# Side-chain swaps in a minibinder against TdcF

The target was the TdcF protein from Gammaproteobacteria: MNKTVKKSILVAAAAALFSANSFAEVTRHALPNNNPFPISRAVEVTPDTTLIFHAGMTPGPVNPDAEKGSREYYGDTETQALSVFKRLESSFKDLGVDFGDVVKMQVFMVGDPTMDGKMDFGGFMKAYTKYFGTKEQPNKPSRSAFQIAGLAGGPNMLIEIEVVLAKPE

The starting design was a 64-residue minibinder: DENQWYTLAPFKNKETGSFEFLLERGGKEYLWSVEDEGAKEITDPEERAKVLKAIADSIIEEEN

Modelled complex:
């Protein structure tokens, strides 16, 4: 009689411990000092979460009839970033994830000749804030964004975006 | 979430030369630049009109 009650108590206690350890699979830590910049300071992922390491995505042509690789062919950084995000959206659908699952982002930008060779961070941010930190998709990745010397697609390819996702189960 | 920041519009402010953000938190609107110590609530209707105009001008110039 008492062995059955003792086993039930032990099982219930073990279940309670597992339940206490089954918090959200992804924890997003805000920037300090109530900083409103639309990124996470850190994103914490539990060991039982599937991670998807997505290859860097480059833009497609905005003007496919223009000379291949020209400025007109790709457009500016904002246009290219929107192309990248639309292409990522298609890939995410195939993988069973969405932008809210992005936990890490790296943004590689090439200097824009029309901006004295500086990266067009504002153009990127216009595209980025359509997909992240909105009321419709409030989740924000940890992110690095910086200028590089060039991308494999030639001098008018101005952006590549690489992400890691935490797949919901 | 009342404590979460939402970005309503990023824009280039031609008067300051800074890249700025129209934000929302807890149903209130804020203006913020990365150079600021914190976001400043927009409570003056004239200030709000100036910000909305700056956003509209930033969008129109980018399309032209």

The site on TdcF combined a helical face, running from F121 to K130, with two loop regions. One loop presented N34, P36, F37 and P38, and the other G133, T134, K135, P138 and K140. The target thus offered nonpolar surface interspersed with lysines, which the binder met with three strands, nearby loops and a helix.

All structures and binding effects described here were computed, and none was measured. Each candidate was made from, and compared with, the best design so far, called the parent.

## 1. Y6Q

Y6Q made predicted affinity much lower. In the binder's first strand, Y6 had rested against target T134, K135 and P138. With glutamine there, the binder could not be placed reliably, which suggested that this loop needed the broad surface of a ring more than a small polar amide.

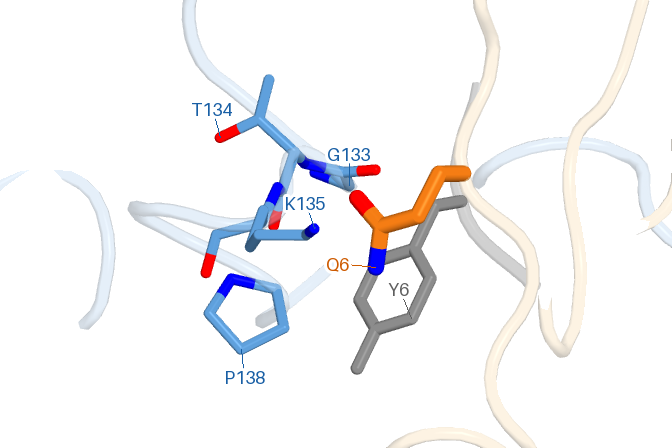
Y6Q beside target G133, T134, K135 and P138, with the old side chain gray, the new one orange and target residues blue. These views use one predicted model apiece and draw its polar contacts as dashes; some don't hold up in repeat predictions, and the text doesn't count them.

## 2. P10S

With P10S, predicted affinity was higher, and this candidate became the parent. Binder P10, also in the first strand, had leaned on target K126. Serine instead touched target T129 and hydrogen-bonded to it and to the backbone of M125. The new hydroxyl plausibly helped, although contacts also shifted elsewhere: binder F21 reached target P38, while binder S58 lost its hydrogen bond to target K126.

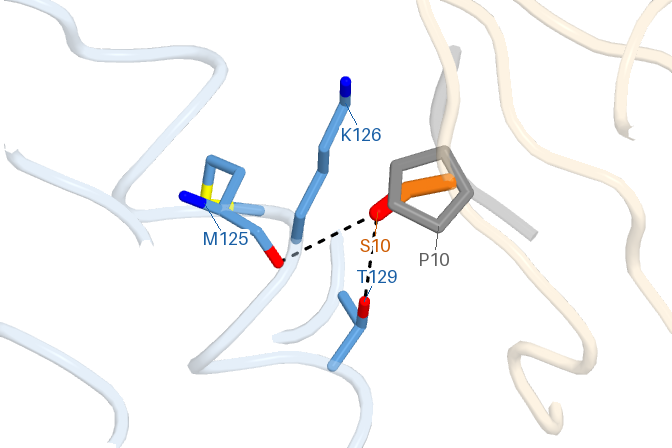
P10S with target M125, K126 and T129.

## 3. S10E

S10E gave a much lower predicted affinity. Glutamate lay against target M125 and K126 but lacked serine's hydrogen bonds, and it formed no salt bridge despite the nearby lysine. Binder F19 also lost contact with target M125. The long, charged side chain probably fitted poorly so close to the target helix.

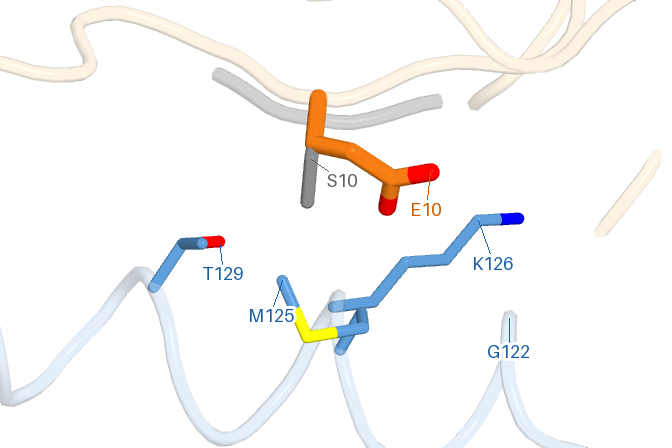
S10E near target G122, M125, K126 and T129.

## 4. F19K + L23Y

Together, F19K + L23Y left predicted affinity far lower. In the second strand, binder F19 had covered target G122, M125 and K126; lysine gave up M125 and gained a salt bridge to target D120. Binder Y23 touched target P36, as leucine had, while binder S10 lost its hydrogen bonds. The new charge pair evidently did not offset the costs, but neither swap could be blamed alone.

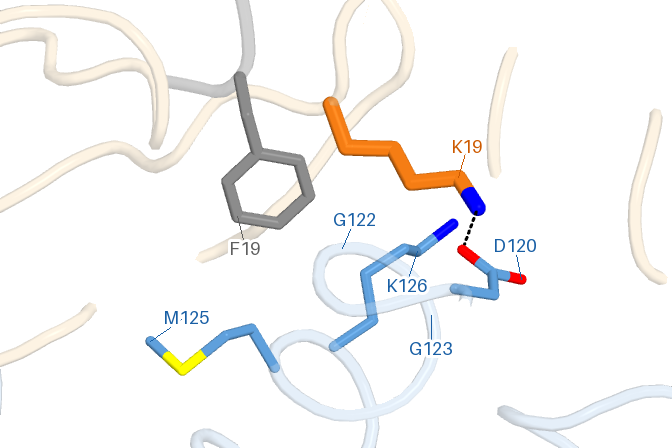
F19K among target D120, G122, G123, M125 and K126.

## 5. T7I + E24R

For T7I + E24R, predicted affinity was lower. Binder I7 kept threonine's backbone hydrogen bond to target G133 and added contact with P38. Binder R24, however, lost the salt bridge that glutamate had made with target K135, placing a positive charge where a negative one had fitted. That was a plausible cost, though binder S10 also lost its hydrogen bonds and the swaps were not separated.

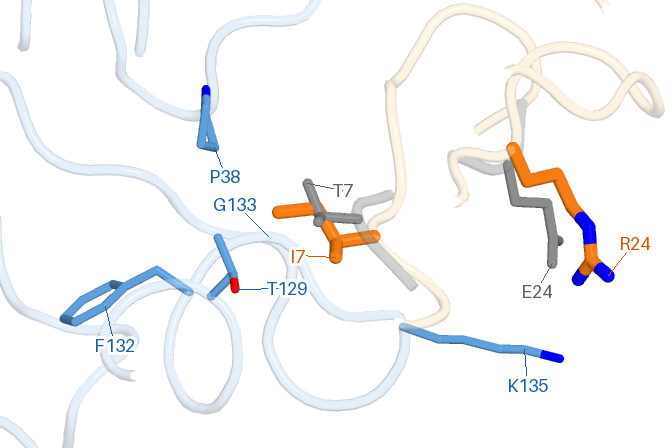
T7I + E24R with target P38, T129, F132, G133 and K135.

## 6. F21L

F21L lowered predicted affinity. From the second strand, the binder's phenylalanine had spanned target F37, P38 and M125, whereas leucine reached only P38. Binder V34 also lost touch with target F37. Leucine is hydrophobic too, but it appeared too small to bridge the target's loop and helix.

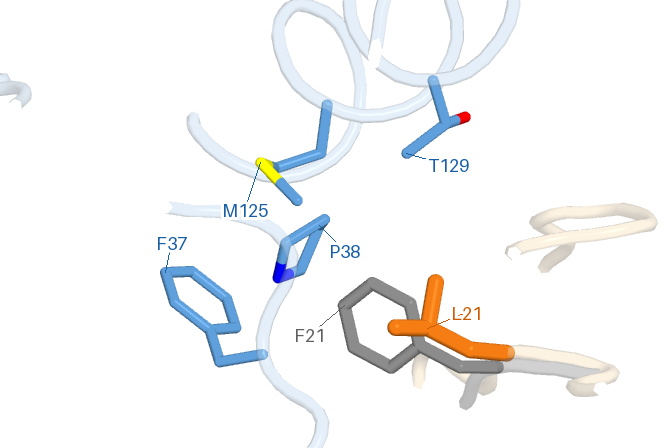
F21L facing target F37, P38, M125 and T129.

## 7. T7L + R25E

The pair T7L + R25E came out much lower in predicted affinity. Binder L7 behaved like the earlier isoleucine, reaching target P38 and keeping the backbone bond to G133. Binder R25 had grazed target N34, while E25 found no lasting partner. Binder S10 again lost its hydrogen bonds, hinting that a bulkier residue 7 disturbed it, although the charge reversal may also have mattered.

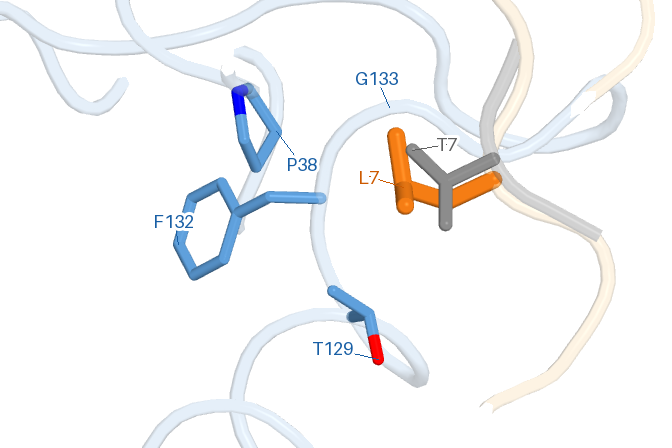
T7L beside target P38, T129, F132 and G133.

## 8. W32K

After W32K, predicted affinity was far lower. Binder W32, in the third strand, had lain against target P36 and F37, and the lysine variant had no dependable modelled arrangement on the target. A flexible, charged chain was probably a poor substitute for a flat indole against those nonpolar rings.

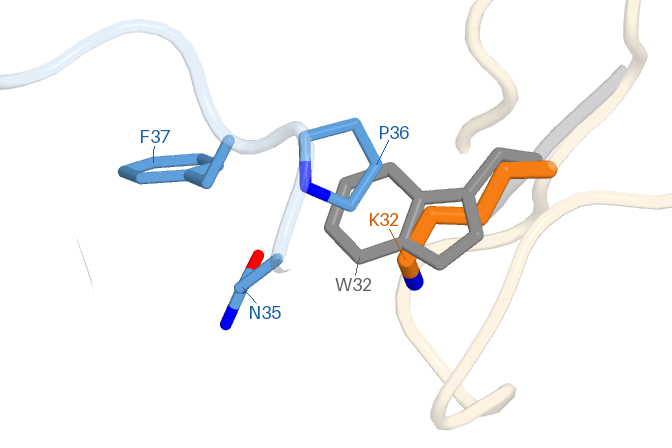
W32K laid onto the parent's pose, with target N35, P36 and F37.

## 9. R25K

R25K left predicted affinity about the same, so the parent kept arginine. Lysine hydrogen-bonded to target N34, which arginine had only brushed. The swap preserved a long, positive side chain, and the added bond brought no evident benefit, perhaps because water competes for such polar groups.

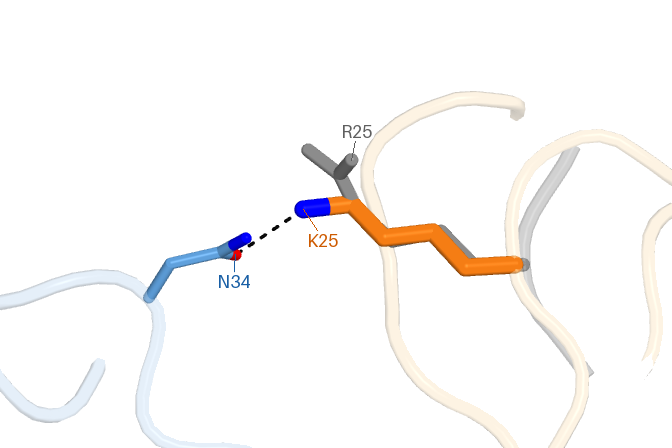
R25K next to target N34.

## 10. F21W

F21W raised predicted affinity and was carried forward alongside P10S. Phenylalanine had contacted target F37, P38 and M125; tryptophan lay along the target helix at M125, K126 and T129 and hydrogen-bonded to T129. Its larger ring and hydrogen-bonding ability probably suited this partly polar surface. Binder S10 lost its bond to the target M125 backbone, while binder L8 gained contact with target K135.

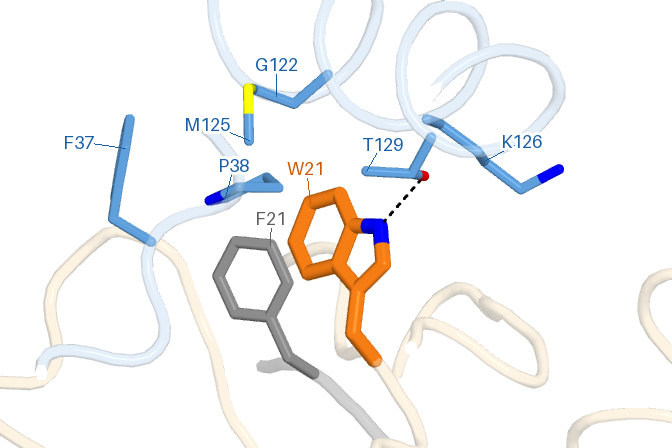
F21W among target F37, P38, G122, M125, K126 and T129.

## 11. Y6R

Y6R had lower predicted affinity than the new parent. Tyrosine had touched target K135 and P138, whereas arginine touched T134 and K135. The salt bridge from binder E24 to target K135 also disappeared. As with glutamine, losing the ring seemed costly, and a positive charge beside the target lysine may have been unwelcome.

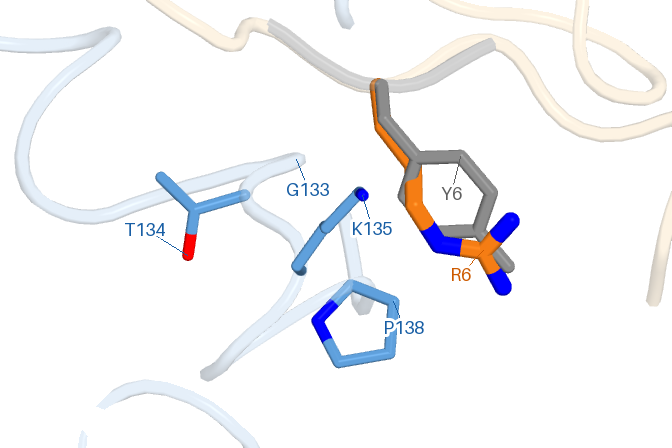
Y6R with target G133, T134, K135 and P138.

## 12. L23R

With L23R, predicted affinity fell. The binder's leucine had made only glancing contact with target P36, and arginine hydrogen-bonded to that residue's backbone. The contacts did not explain the decline.

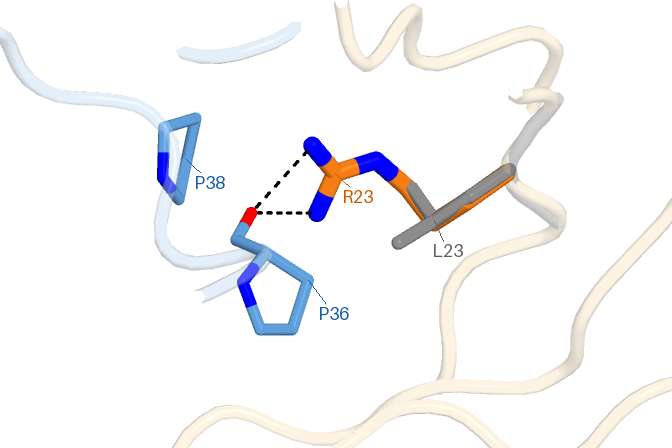
L23R near target P36 and P38.

## 13. L8E

L8E made no appreciable difference to predicted affinity and was not kept. In the first strand, binder L8 had rested on target K135, but glutamate held no steady contact. Putting an acid near a lysine did not guarantee a salt bridge.

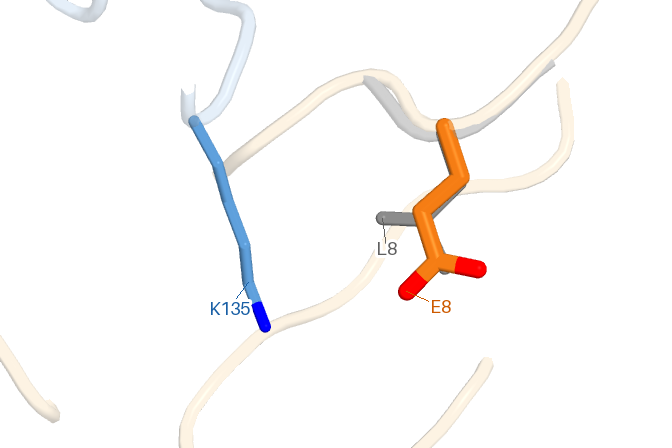
L8E beside target K135.

## 14. L8I

For L8I, predicted affinity was essentially unchanged, and leucine stayed. Isoleucine preserved the contact with target K135. Since keeping that contact and losing it gave similar results, binder position 8 probably contributed little.

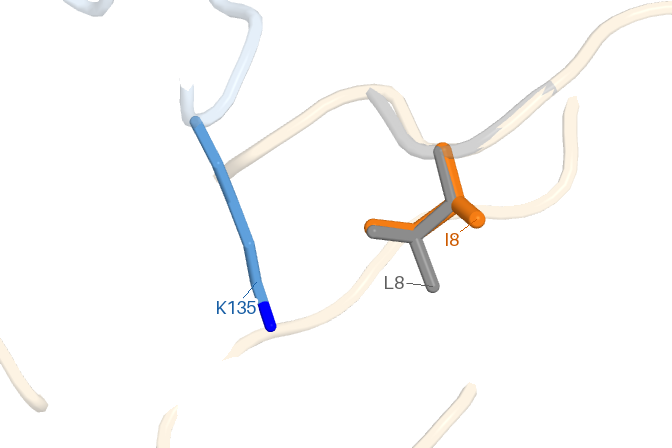
L8I beside target K135.

## 15. S10P + F19Y

S10P + F19Y gave higher predicted affinity, and both swaps entered the parent. By this stage binder S10 merely touched target K126, without its earlier hydrogen bonds; proline touched both K126 and K130. Binder Y19 covered target G122, G123 and K126, just as phenylalanine had, while binder W21 lost contact with K126.

Neither swap could be credited alone. One reading of proline's return is that serine had become less useful once binder W21 supplied a hydrogen bond to target T129.

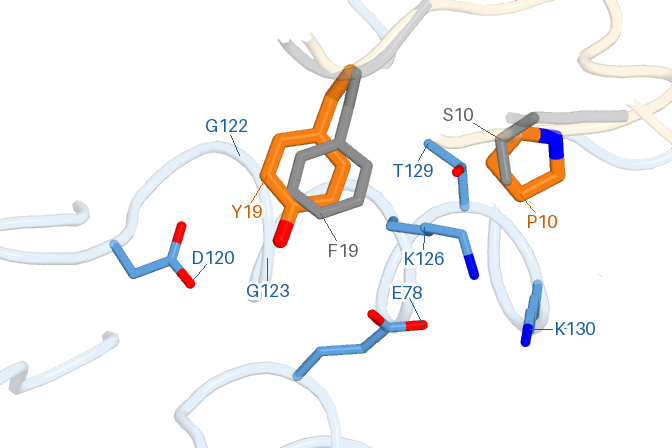
S10P + F19Y with target E78, D120, G122, G123, K126, T129 and K130.

## 16. W5R + T7N

W5R + T7N sent predicted affinity much lower. Binder W5, in a loop, had nestled against target N34 and P36, hydrogen-bonding to N34 and, through its backbone, to K140. Binder T7 had touched target T129 and paired its backbone with G133. The variant yielded no trustworthy complex. Losing the indole was a plausible cause, but its effect could not be separated from that of T7N.

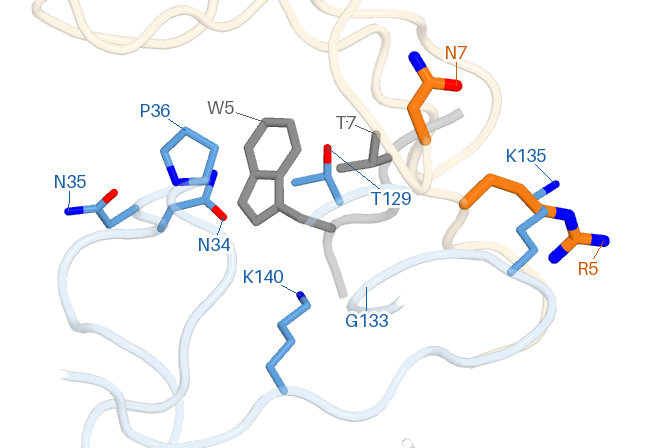
W5R + T7N laid onto the parent's pose, with target N34, N35, P36, T129, G133, K135 and K140.

## 17. E62W

E62W resulted in lower predicted affinity. From the binder's helix, E62 had formed salt bridges with target K126 and K130, despite lying near the like-charged target E78. Tryptophan settled against target E78 and L82 instead, and binder P10 lost contact with target K130. The salt bridges were apparently worth more than the new packing and relief from repulsion.

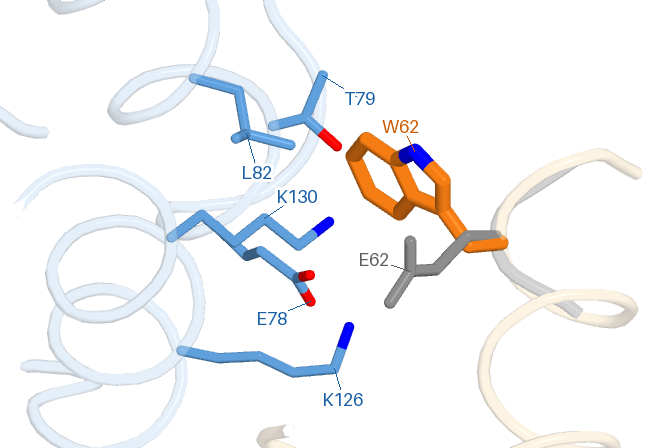
E62W among target E78, T79, L82, K126 and K130.

## 18. R25P

With R25P, predicted affinity was much lower. In this parent, binder R25 had touched and hydrogen-bonded to target N34; the proline variant could not be positioned with confidence. Lysine had been tolerated here, and a bond to N34 had made little difference then, so the likelier problem was the backbone. Proline lacks an amide hydrogen and may have distorted the second strand.

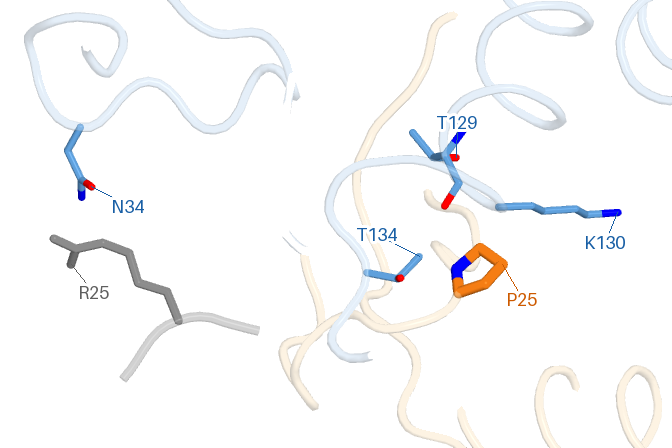
R25P laid onto the parent's pose, with target N34, T129, K130 and T134.

## The best design and what TdcF wants from a binder

Candidate 15 was the best design overall: DENQWYTLAPFKNKETGSYEWLLERGGKEYLWSVEDEGAKEITDPEERAKVLKAIADSIIEEEN

Its predicted affinity was much higher than the starting design's, and its interface was modelled with confidence. Because position 10 returned to proline, it differed from the start only by F19Y + F21W.

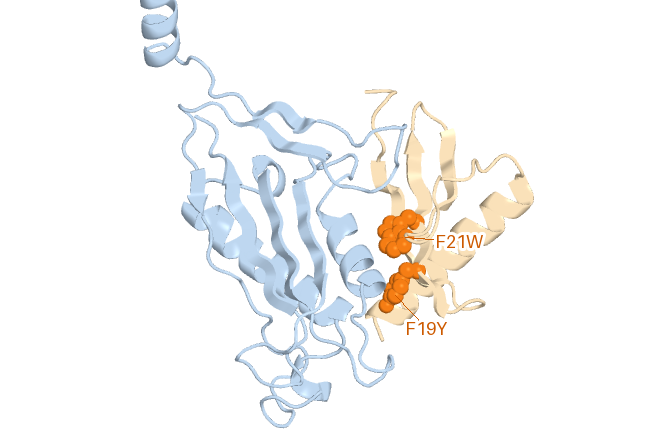
The whole final complex, with the target pale blue, the binder pale orange and the side chains of F19Y + F21W as orange spheres.

The predictions favored aromatic side chains across the site. Against the target helix, binder position 21 did best as tryptophan, ahead of phenylalanine, while leucine fell short. Against the target loops, they favored binder Y6 on K135 and P138, and binder W32 on P36 and F37. Binder W5, T7 and Y19 also belonged to the favored interface, though the evidence for them came only from paired swaps.

Around these rings, the predictions favored acids that actually reached target lysines: binder E62 with K126 and K130 and, less certainly, binder E24 with K135. Binder position 10 suited a compact residue, serine or proline depending on its neighbors. Position 25 accepted arginine or lysine, position 23 did better as leucine than arginine, and position 8 tolerated both swaps tried.

The predictions argued against trading interface rings for smaller or charged side chains, placing glutamate at binder position 10, or putting proline into the strand at position 25. A new hydrogen bond or salt bridge was no assurance of higher predicted affinity, and had to be weighed against what the swap removed.